The target was riboflavin synthase from Enterobacteriaceae: MFTGIVQGVGKVVRVLKKDHFQQYTVKFPKNLLIPKIQVGMSISNNGCCLSVTKTENNEISFDLIRKTLEMTNFGNVQVGDLINLERSIRFGDEIGGHLMSGHIFTIAKIIKISKSKNNLIISLSPKKIESMNYILETGFIGIDGISLTVGKVLKKSFHINLIPETIRSTNISKRKIDDFVNVEIDPYTQSIVETTKRIMQKK

The starting binder was a nanobody: EVQLVESGGGLVQPGRSLTLSCAASGFLVIGNLMGWYRQAPGKQRELVAAIFVDEIEYADSVKGRFTISRDNAKNSIYLQMNSLRPEDTALYYCAAILRLGGYVIYWGQGTQVTVSS

Co-folded model of the target and the binder:
């Protein structure tokens, strides 16, 4: 499990494409190599929970299975891409953002980027429209592995507000209009919404 | 009001099994971090197992012997304890980590498990 506090940004150095399967390798920043990364560890890659398959010094490899390629922005991953990285937390660790599973619900398109004082406001349009049922103003959301508070919610889009620290410490500053980002809806919010739907539909 | 009520503890012989239950009220177990802790006499409370969504963590000492599960309809979590050993003797606590402005841990009263000949 993760908190959406990005610990470093990696760079993709290799992608080996196969039918509905890819092996990809990320160059990790030094601060994320200690304690030693071992095969089988879970690491968030742009919010997607992936298991380490190989380690070679600062180069860490993962497998991208068919579902991951179809459901996430990894379907278009290329050498040189910047990846938000977070090690899994242990039970009892501090929670700096919100509790996140590392399971991507959908991708969203960046449809607008605007400035507000020292912040950026990004407008996102989810590919799966049903995600809007779980995206509430002032609620939490995971965007490319970043824990963020939801701003304004519109019919088919929502805003996120990026503070200077998030802009500096993540890949989000390199994103452009029409880019796709991974979205994890808040599991806490999802549970409340699904339970309320069941009650409202009961006779 | 948040409540956690454990049950299923008792005296058992080594090698036998027990199932602990924790009924939660005042919040939903789905979407929250739930766990089992234990405290043996003279020792600190230690994590046994935790569940969040479909992610599960076990202490090394119980891997392969204990299984945590969640029943969303009964708003409960369980700990299936197999191949019990004398060193598993402890007071077992249900725990919930809830989002209430920040993350706060809530504890049940505990249920005693004693593994003895």
């Amino acid at each position: 499990m993760f908190t959406g506090i990005v610990q470093g940004v990696g760079k993709v150095v290799r992608v080996l494409k196969k039918d509905h399967f890819q092996q990809y390798t990320v160059k990790f920043p030094k601060n994320l190599l200690i304690p030693k990364i071992q095969v089988g560890m879970s690491i968030s890659n742009n919010g997607c929970c992936l298991s380490v398959t190989k380690t070679e010094n600062n180069e860490i490899s993962f497998d991208l299975i068919r579902k991951t390629l179809e459901m996430t922005n990894f379907g278009n991953v290329q050498v040189g891409d910047l990846i938000n990285l977070e090690r899994s937390i242990r039970f009892g660790d501090e929670i700096g953002g919100h509790l996140m599973s590392g399971h991507i619900f959908t991708i969203a398109k960046i449809i607008k980027i605007s400035k507000s004082k020292n912040n950026l406001i990004i407008s996102l349009s989810p590919k799966k429209i049903e995600s809007m049922n779980y995206i509430l103003e002032t609620g939490f959301i995971g965007i490319d592995g970043i824990s963020l508070t939801v701003g304004k919610v519109l019919k088919k889009s929502f805003h996120i507000n990026l503070i200077p620290e998030t802009i500096r410490s993540t890949n989000i500053s390199k994103r452009k209009i029409d880019d796709f980002v991974n979205v994890e809806i808040d599991p806490y919010t999802q549970s409340i919404v699904e339970t309320t739907k069941r009650i409202m539909q009961k006779k | 009001e948040v409540q956690l009520v454990e049950s299923g503890g008792g005296l058992v012989q080594p090698g036998r099994s027990l199932t602990l239950s924790c009924a939660a009220s005042g919040f939903l177990v789905i979407g929250n971090l739930m766990g089992w802790y234990r405290q043996a006499p003279g020792k600190q409370r230690e994590l046994v197992a935790a569940i969040f969504v479909d992610e599960i963590e076990y202490a090394d000492s119980v891997k392969g012997r204990f299984t945590i599960s969640r029943d969303n309809a009964k708003n409960s979590i369980y700990l299936q304890m197999n191949s019990l050993r004398p060193e598993d003797t402890a007071l077992y606590y249900c725990a919930a980590i809830l989002r209430l402005g920040g993350y706060v841990i809530y504890w049940g009263q505990g249920t005693q498990v004693t593994v003895s000949s």

The site combined the target's first residue, M1, with a long loop region running from I89 to H103, the strand residue F140, and a stretch from D186 into a helix carrying P187, Y188, S191 and T195. The nanobody's CDR1 lay mostly along the helix, while CDR2 and CDR3 reached both the loop region and the start of the helix. Its framework met the target's F91.

Residues are numbered sequentially along each chain, without an antibody numbering scheme. All the structures and outcomes here were computed, and none was measured in a lab. Each mutant was built on the best design so far, the incumbent, and compared with it.

The first mutant carried V53Y, at a CDR2 valine that rested against the target's S101 and P187. The modelled interaction got far weaker. No reliable pose emerged, so the tyrosine's contacts are unknown, but a large ring may simply not fit where the small valine sat.

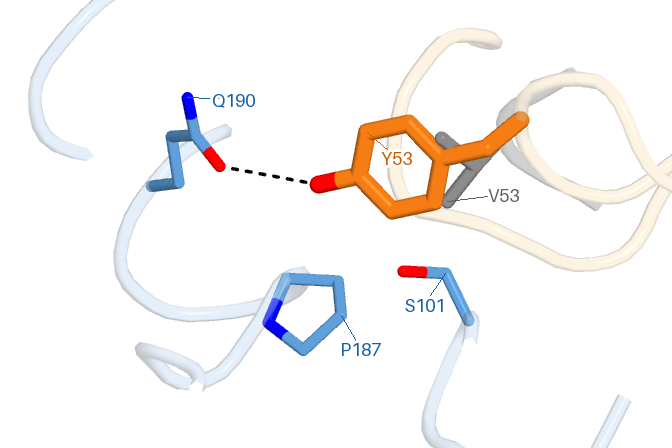
V53Y beside target residues S101, P187 and Q190, with the old side chain in gray, the new one in orange and the target's residues in blue. The close-ups each come from a single predicted structure, whose polar contacts are dashed; only those that persist from model to model count as bonds in the text.

Y103T changed a CDR3 tyrosine that lay against the target's I95, H98 and L99 and hydrogen-bonded to the backbone of L99. This was predicted to weaken binding greatly, and the complex could not be placed with confidence. Threonine keeps a hydroxyl, but probably lacks the reach and broad surface to cover that loop.

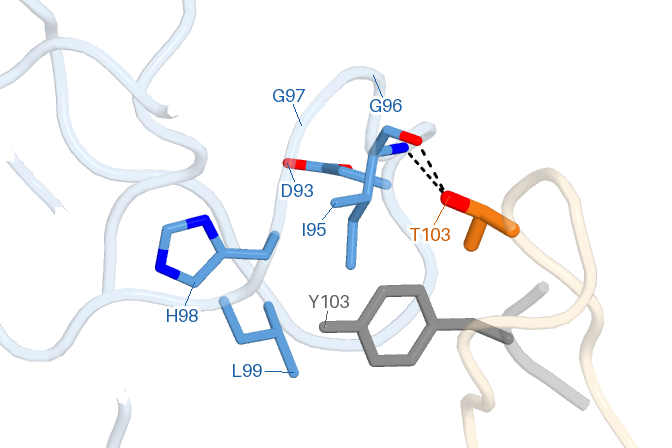
Y103T with the target loop around I95, H98 and L99.

F52M replaced a CDR2 phenylalanine nestled among the target's M1, L99, M100, S101 and P187. The modelled interaction became much weaker, with no trustworthy structure to inspect. Methionine is also hydrophobic, so the loss suggests that the flat, rigid shape of the ring mattered where these target segments meet.

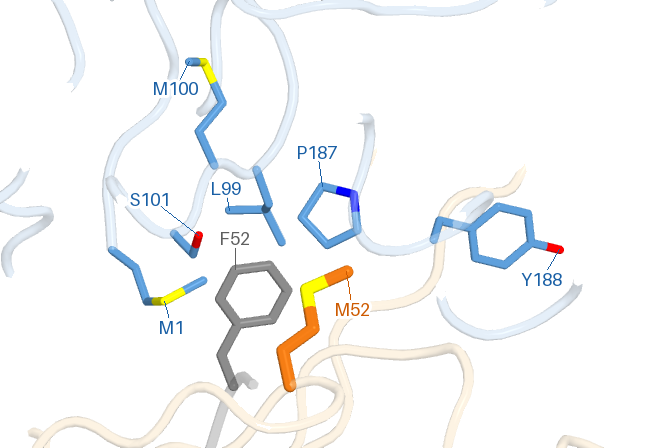
F52M among target residues M1, L99, M100, S101 and P187.

The next mutant combined G31A, G35L and E55R. The binder's G31 had grazed the target's P187, Y188 and S191, G35 had no consistent target contact, and E55 had hydrogen-bonded to the backbone of the target's M1. Together they were predicted to weaken binding. The pose was uncertain, and the blame cannot be divided: added bulk at either glycine or the charge reversal at position 55 could have been responsible.

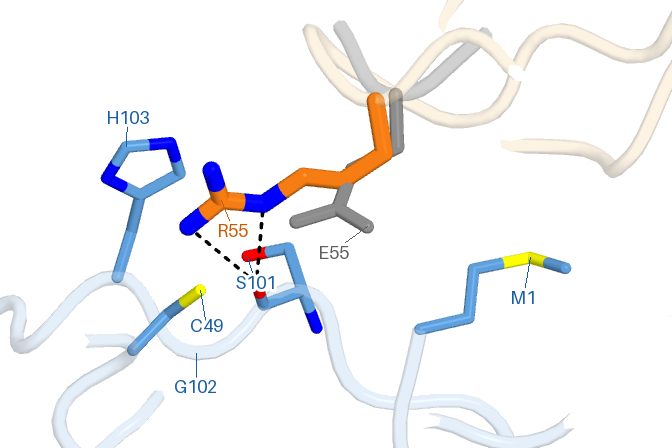
E55R near the target's M1, C49, S101 and H103.

D54Q swapped a CDR2 aspartate that leaned on the target's H103 for a longer, neutral amide. Predicted binding stayed about the same, and the starting design remained the incumbent. The glutamine still met H103, and the binder's E57 picked up a contact with the target's R90. A negative charge at position 54 appeared dispensable.

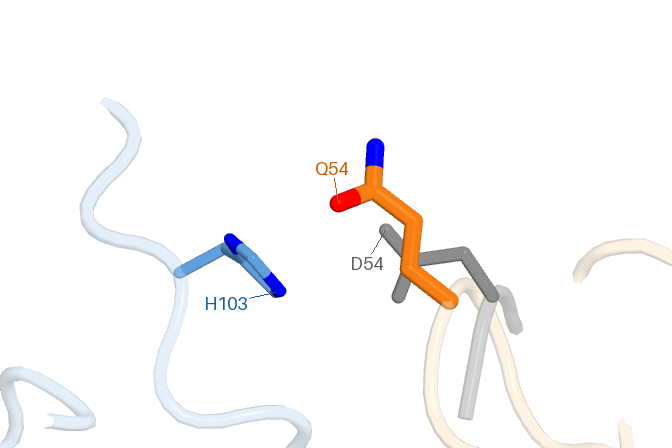
D54Q next to the target's H103.

V53T, E57R and I97L came together. The binder's V53 had touched the target's S101 and P187, E57 had lain against the target's F91 and hydrogen-bonded to its backbone, and I97 had only brushed the target's I95. The modelled interaction was essentially unchanged, so none was kept.

Threonine, close to valine in shape, preserved both contacts. The arginine hydrogen-bonded to the target's S88 and the backbone of I89 instead, and the leucine reached F91, while the binder's L33 lost touch with the target's L99. Gains and losses may have cancelled.

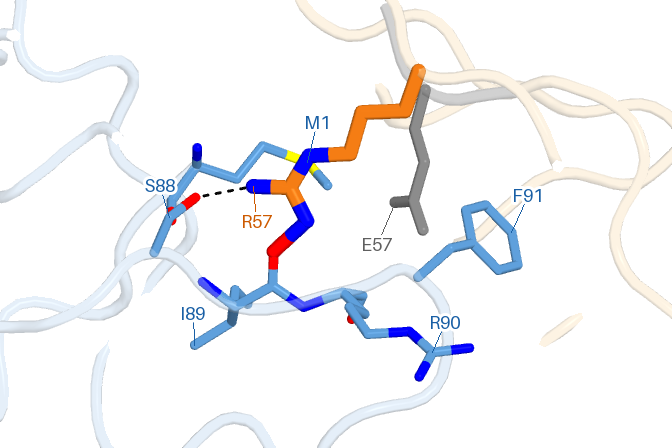
E57R alongside target residues S88, I89, R90 and F91.

Y103S returned to the tyrosine that covered the target's I95, H98 and L99 and bonded to the L99 backbone. Predicted binding weakened sharply, and no dependable pose was found. As with threonine, a hydroxyl on a short side chain seemed a poor stand-in for the whole aromatic residue.

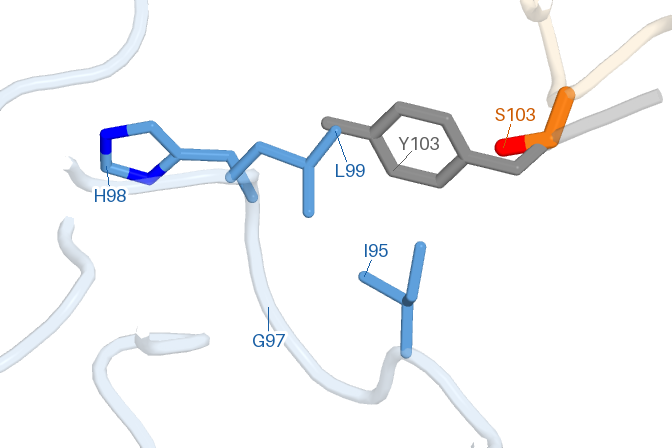
Y103S facing the target's I95, G97, H98 and L99.

Another mutant joined E57A, R99W and Y103R. In the incumbent, E57 engaged the target's F91, and Y103 its I95, H98 and L99. The binder's R99 lay against the target's F140 and Y188 and formed a salt bridge with D186. The modelled interaction got far weaker, leaving the new contacts unresolved. Losing the tyrosine might have been enough, given the single substitutions there, though tryptophan also cannot form the salt bridge.

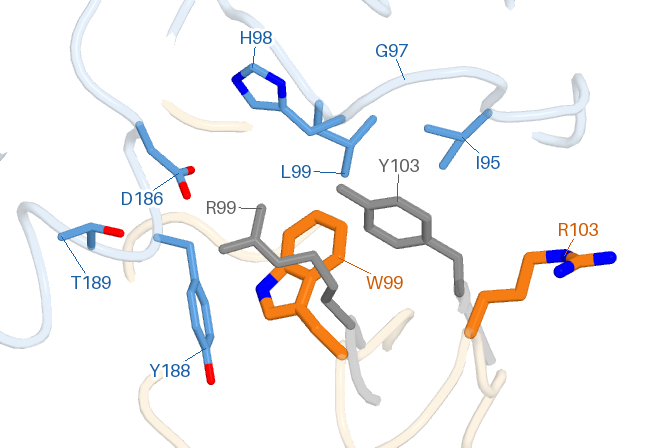
R99W and Y103R laid onto the earlier design's pose, near target residues I95, H98, L99, D186 and Y188.

G31W, I97V and R99M altered the glycine that skimmed the target's helix, the isoleucine that grazed its I95, and the arginine that met its F140, D186 and Y188. The combination was predicted to weaken binding severely. Without a credible pose, two explanations remain plausible: tryptophan may have crowded the helix, and methionine offered no charge to pair with D186. Neither was tested alone.

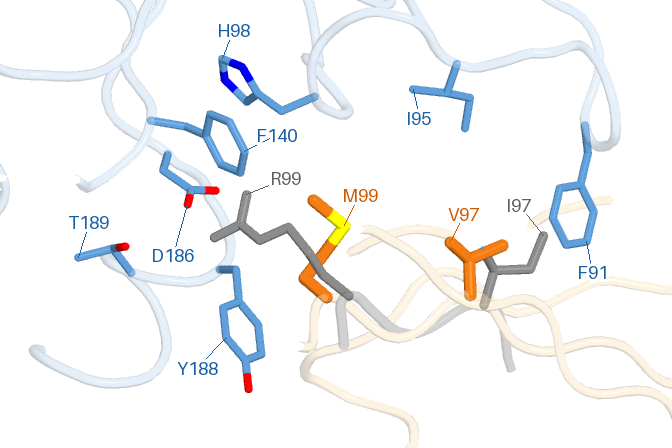
R99M and I97V with the target's F91, I95, F140, D186 and Y188.

L28M, V53L and I97L each exchanged one hydrophobic side chain for another. The binder's L28 had rested on the target's T195, V53 on its S101 and P187, and I97 lightly on its I95. There was little change in predicted binding, and the incumbent stayed. M28 kept the T195 contact, L53 held P187 but not S101, and L97 just skimmed the target's I95 and L99. These swaps seemed to preserve roughly the same greasy surface without adding much.

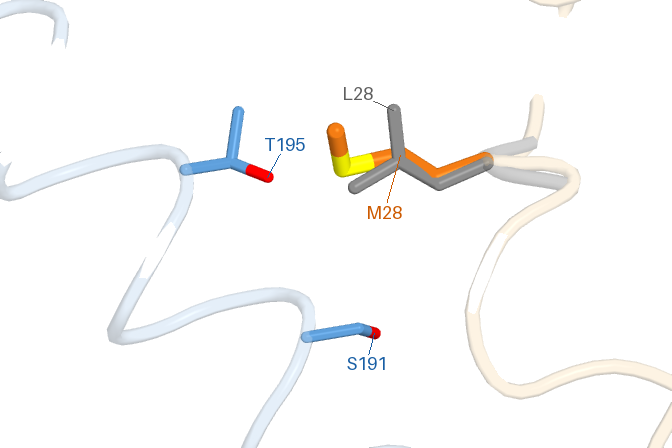
L28M beside the target's S191 and T195.

I30S, E55D and L100R touched all three CDRs. The binder's I30 had sat against the target's S191 and hydrogen-bonded to it through its own backbone, E55 had bonded to the backbone of the target's M1, and L100 had no lasting contact. The modelled interaction got stronger, and this mutant became the incumbent with all three substitutions.

S30 kept the backbone bond and added a further hydrogen bond to S191. D55 retained the bond to M1 while also nestling against that residue, and R100 brushed the target's Y188. Elsewhere, the binder's E57 gained contact with the target's R90. The shorter acid may have fitted the target's N-terminus more snugly, and serine may have suited its polar partner, but the credit belongs to the set.

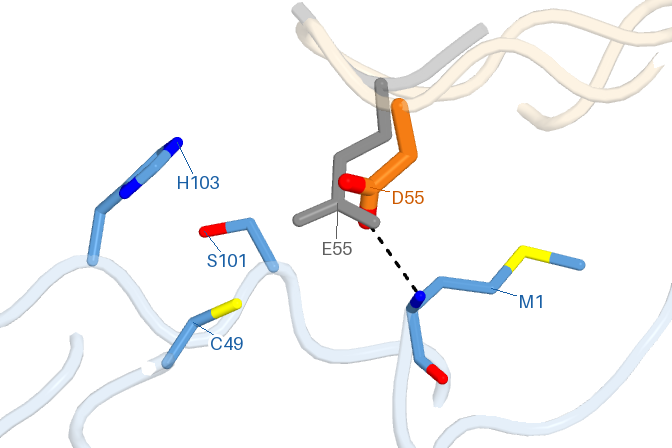
E55D with target residues M1, C49, S101 and H103.

On that background came N32D, L33I and E57R. The binder's N32 had touched the target's Y188, L33 had sat among its M1, F91 and L99, and E57 had met its R90 and bonded to the F91 backbone. Binding was predicted to be far weaker, and the model gave no firm arrangement. E57R had been tolerated in different company, which casts some suspicion on the new charge at 32 or the altered branching at 33. An arginine close to the target's R90 could also have been unfavorable here.

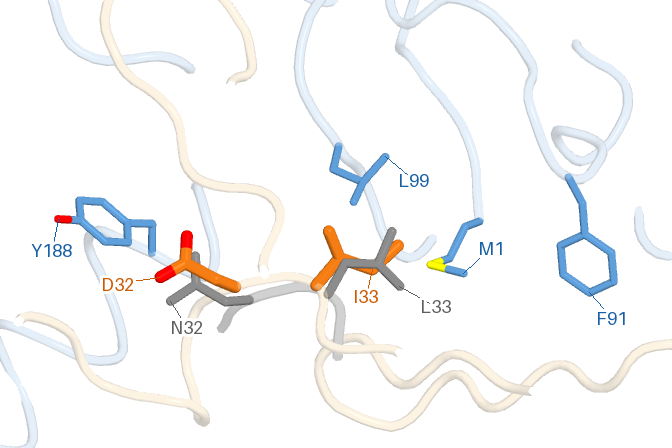
L33I and N32D near the target's M1, F91, L99 and Y188.

Y103Q put glutamine in place of the tyrosine that spanned the target's I95, H98 and L99. The modelled interaction weakened greatly, with no reliable view of the new side chain. Glutamine reaches farther than serine or threonine and can also hydrogen-bond, so this result pointed further toward a need for the ring's size and shape.

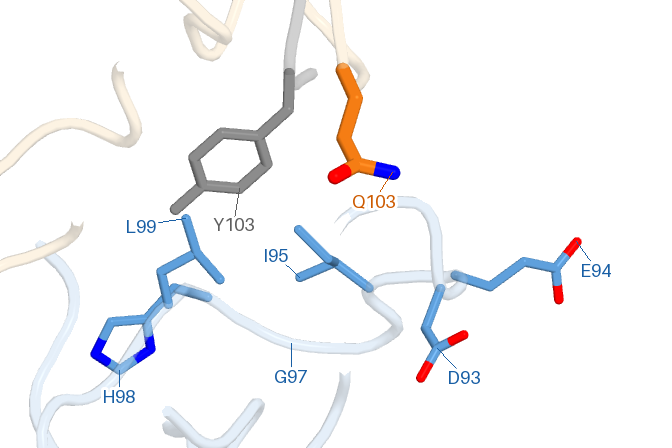
Y103Q against the target loop, including I95, H98 and L99.

D54E, R99G and Y103F were tried as a group. In this incumbent, D54 both touched and hydrogen-bonded to the target's H103, R99 paired with its D186 beside F140 and Y188, and Y103 covered its I95, H98 and L99. The mutant was predicted to weaken binding by a wide margin, and its pose was unsettled. Phenylalanine kept the ring without the hydroxyl, but the arginine side chain vanished at the same time and the acid grew longer. The result therefore cannot show whether the hydroxyl itself was needed.

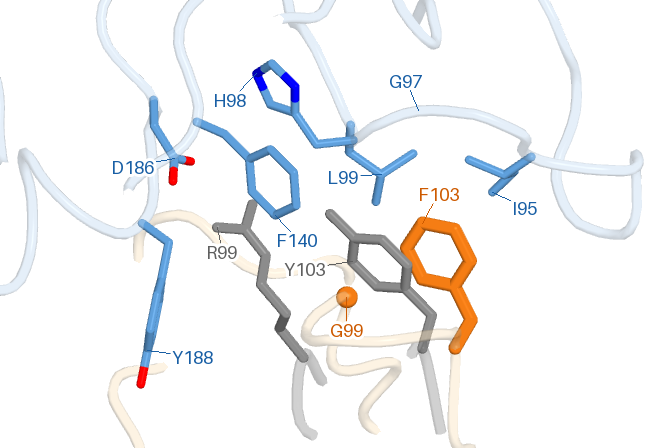
Y103F and R99G with target residues I95, H98, L99, F140, D186 and Y188.

V53L was then made alone, at the valine adjoining the target's S101 and P187. The modelled interaction got much weaker, and no convincing complex formed. The same substitution had been tolerated alongside L28M and I97L in the starting design. Leucine may be near the size limit for this spot, fitting only in some backgrounds, but the contacts do not explain the difference.

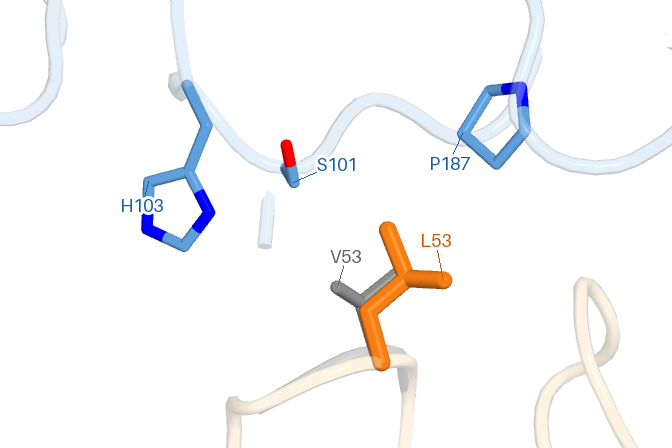
V53L beside the target's S101, H103 and P187.

L28I, D55E and R99Y changed a leucine that now lay on the target's S191 and T195, the aspartate at its M1, and the arginine at its F140, D186 and Y188. Predicted binding fell steeply, and the new contacts could not be assigned. Glutamate at 55 had been compatible with the starting interface, so the lost salt bridge is a likelier cause, although nothing here isolated it.

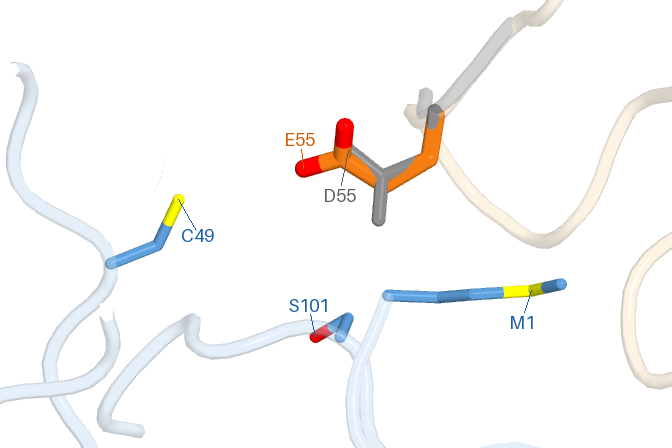
D55E laid onto the earlier design's pose, with target residues M1, C49 and S101.

S30A, I56L and E57Q followed. The binder's S30 had hydrogen-bonded to the target's S191, I56 had made no regular contact, and E57 had touched the target's R90 while bonding to the F91 backbone. This set was predicted to strengthen binding, and all three were carried into a new incumbent.

Q57 stayed against R90 and hydrogen-bonded to the target backbone at both I89 and F91. A30 only grazed S191, and L56 remained out of steady contact. An amide can both donate and accept hydrogen bonds, which may suit this exposed backbone, though E57Q was not tested alone. The serine's extra bond at position 30 was evidently not essential.

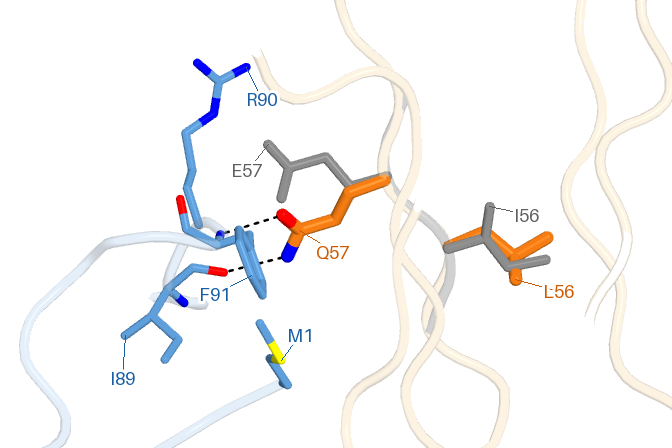
E57Q and I56L near the target's M1, I89, R90 and F91.

I97A trimmed a CDR3 isoleucine that, in this incumbent, pressed against the target's F91. The modelled interaction got stronger, and the substitution was kept. Alanine still touched F91, and the binder's A95 and I105 now met that ring too. Because this was a single change, the gain can be assigned to it. The smaller side chain probably let F91 settle more deeply among the surrounding binder residues.

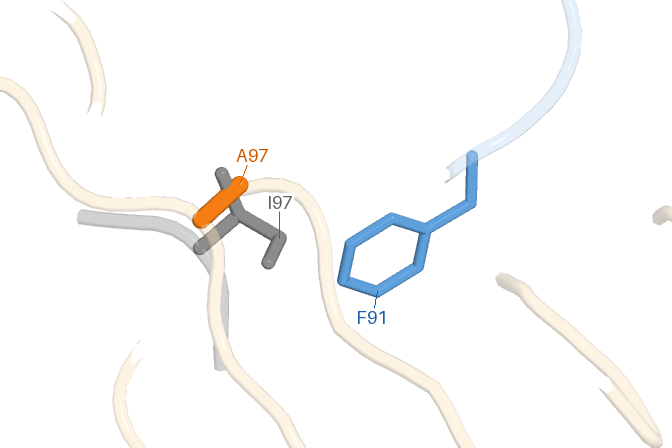
I97A next to the target's F91.

That mutant was the best design overall, with a confidently modelled interface and far stronger predicted binding than the start. It differed from the starting nanobody by I30A, E55D, I56L, E57Q, I97A and L100R.

Its sequence was: EVQLVESGGGLVQPGRSLTLSCAASGFLVAGNLMGWYRQAPGKQRELVAAIFVDDLQYADSVKGRFTISRDNAKNSIYLQMNSLRPEDTALYYCAAALRRGGYVIYWGQGTQVTVSS

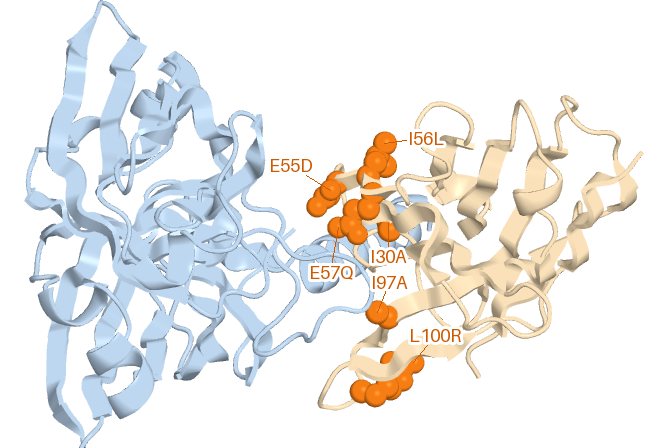
The whole final complex, with the target in pale blue, the binder in pale orange and the side chains that differ from the start as orange spheres.

Against this target, the predictions favored a binder that gave the target's F91 a roomy hydrophobic cradle. The binder's L33, Y37, L47, A50, A95 and I105 lined it, and alanine served better than isoleucine at 97. They also favored two aromatic anchors: F52 where the target's M1, L99 and P187 converge, and Y103 across its I95, H98 and L99. Arginine at binder position 99, paired with the target's D186, looked worth keeping, although it was only ever replaced alongside other substitutions.

Around that core, the best predictions had aspartate at 55 for the target's M1, glutamine at 57 for its I89 and F91 backbone, and a compact residue such as valine at 53. The choices at 55 and 57 rested on grouped substitutions. Binder positions 28, 30 and 54 accepted some variety. The clearest things to avoid, as modelled, were extra bulk at 53, a flexible chain in place of the ring at 52, and a smaller polar side chain in place of the tyrosine at 103.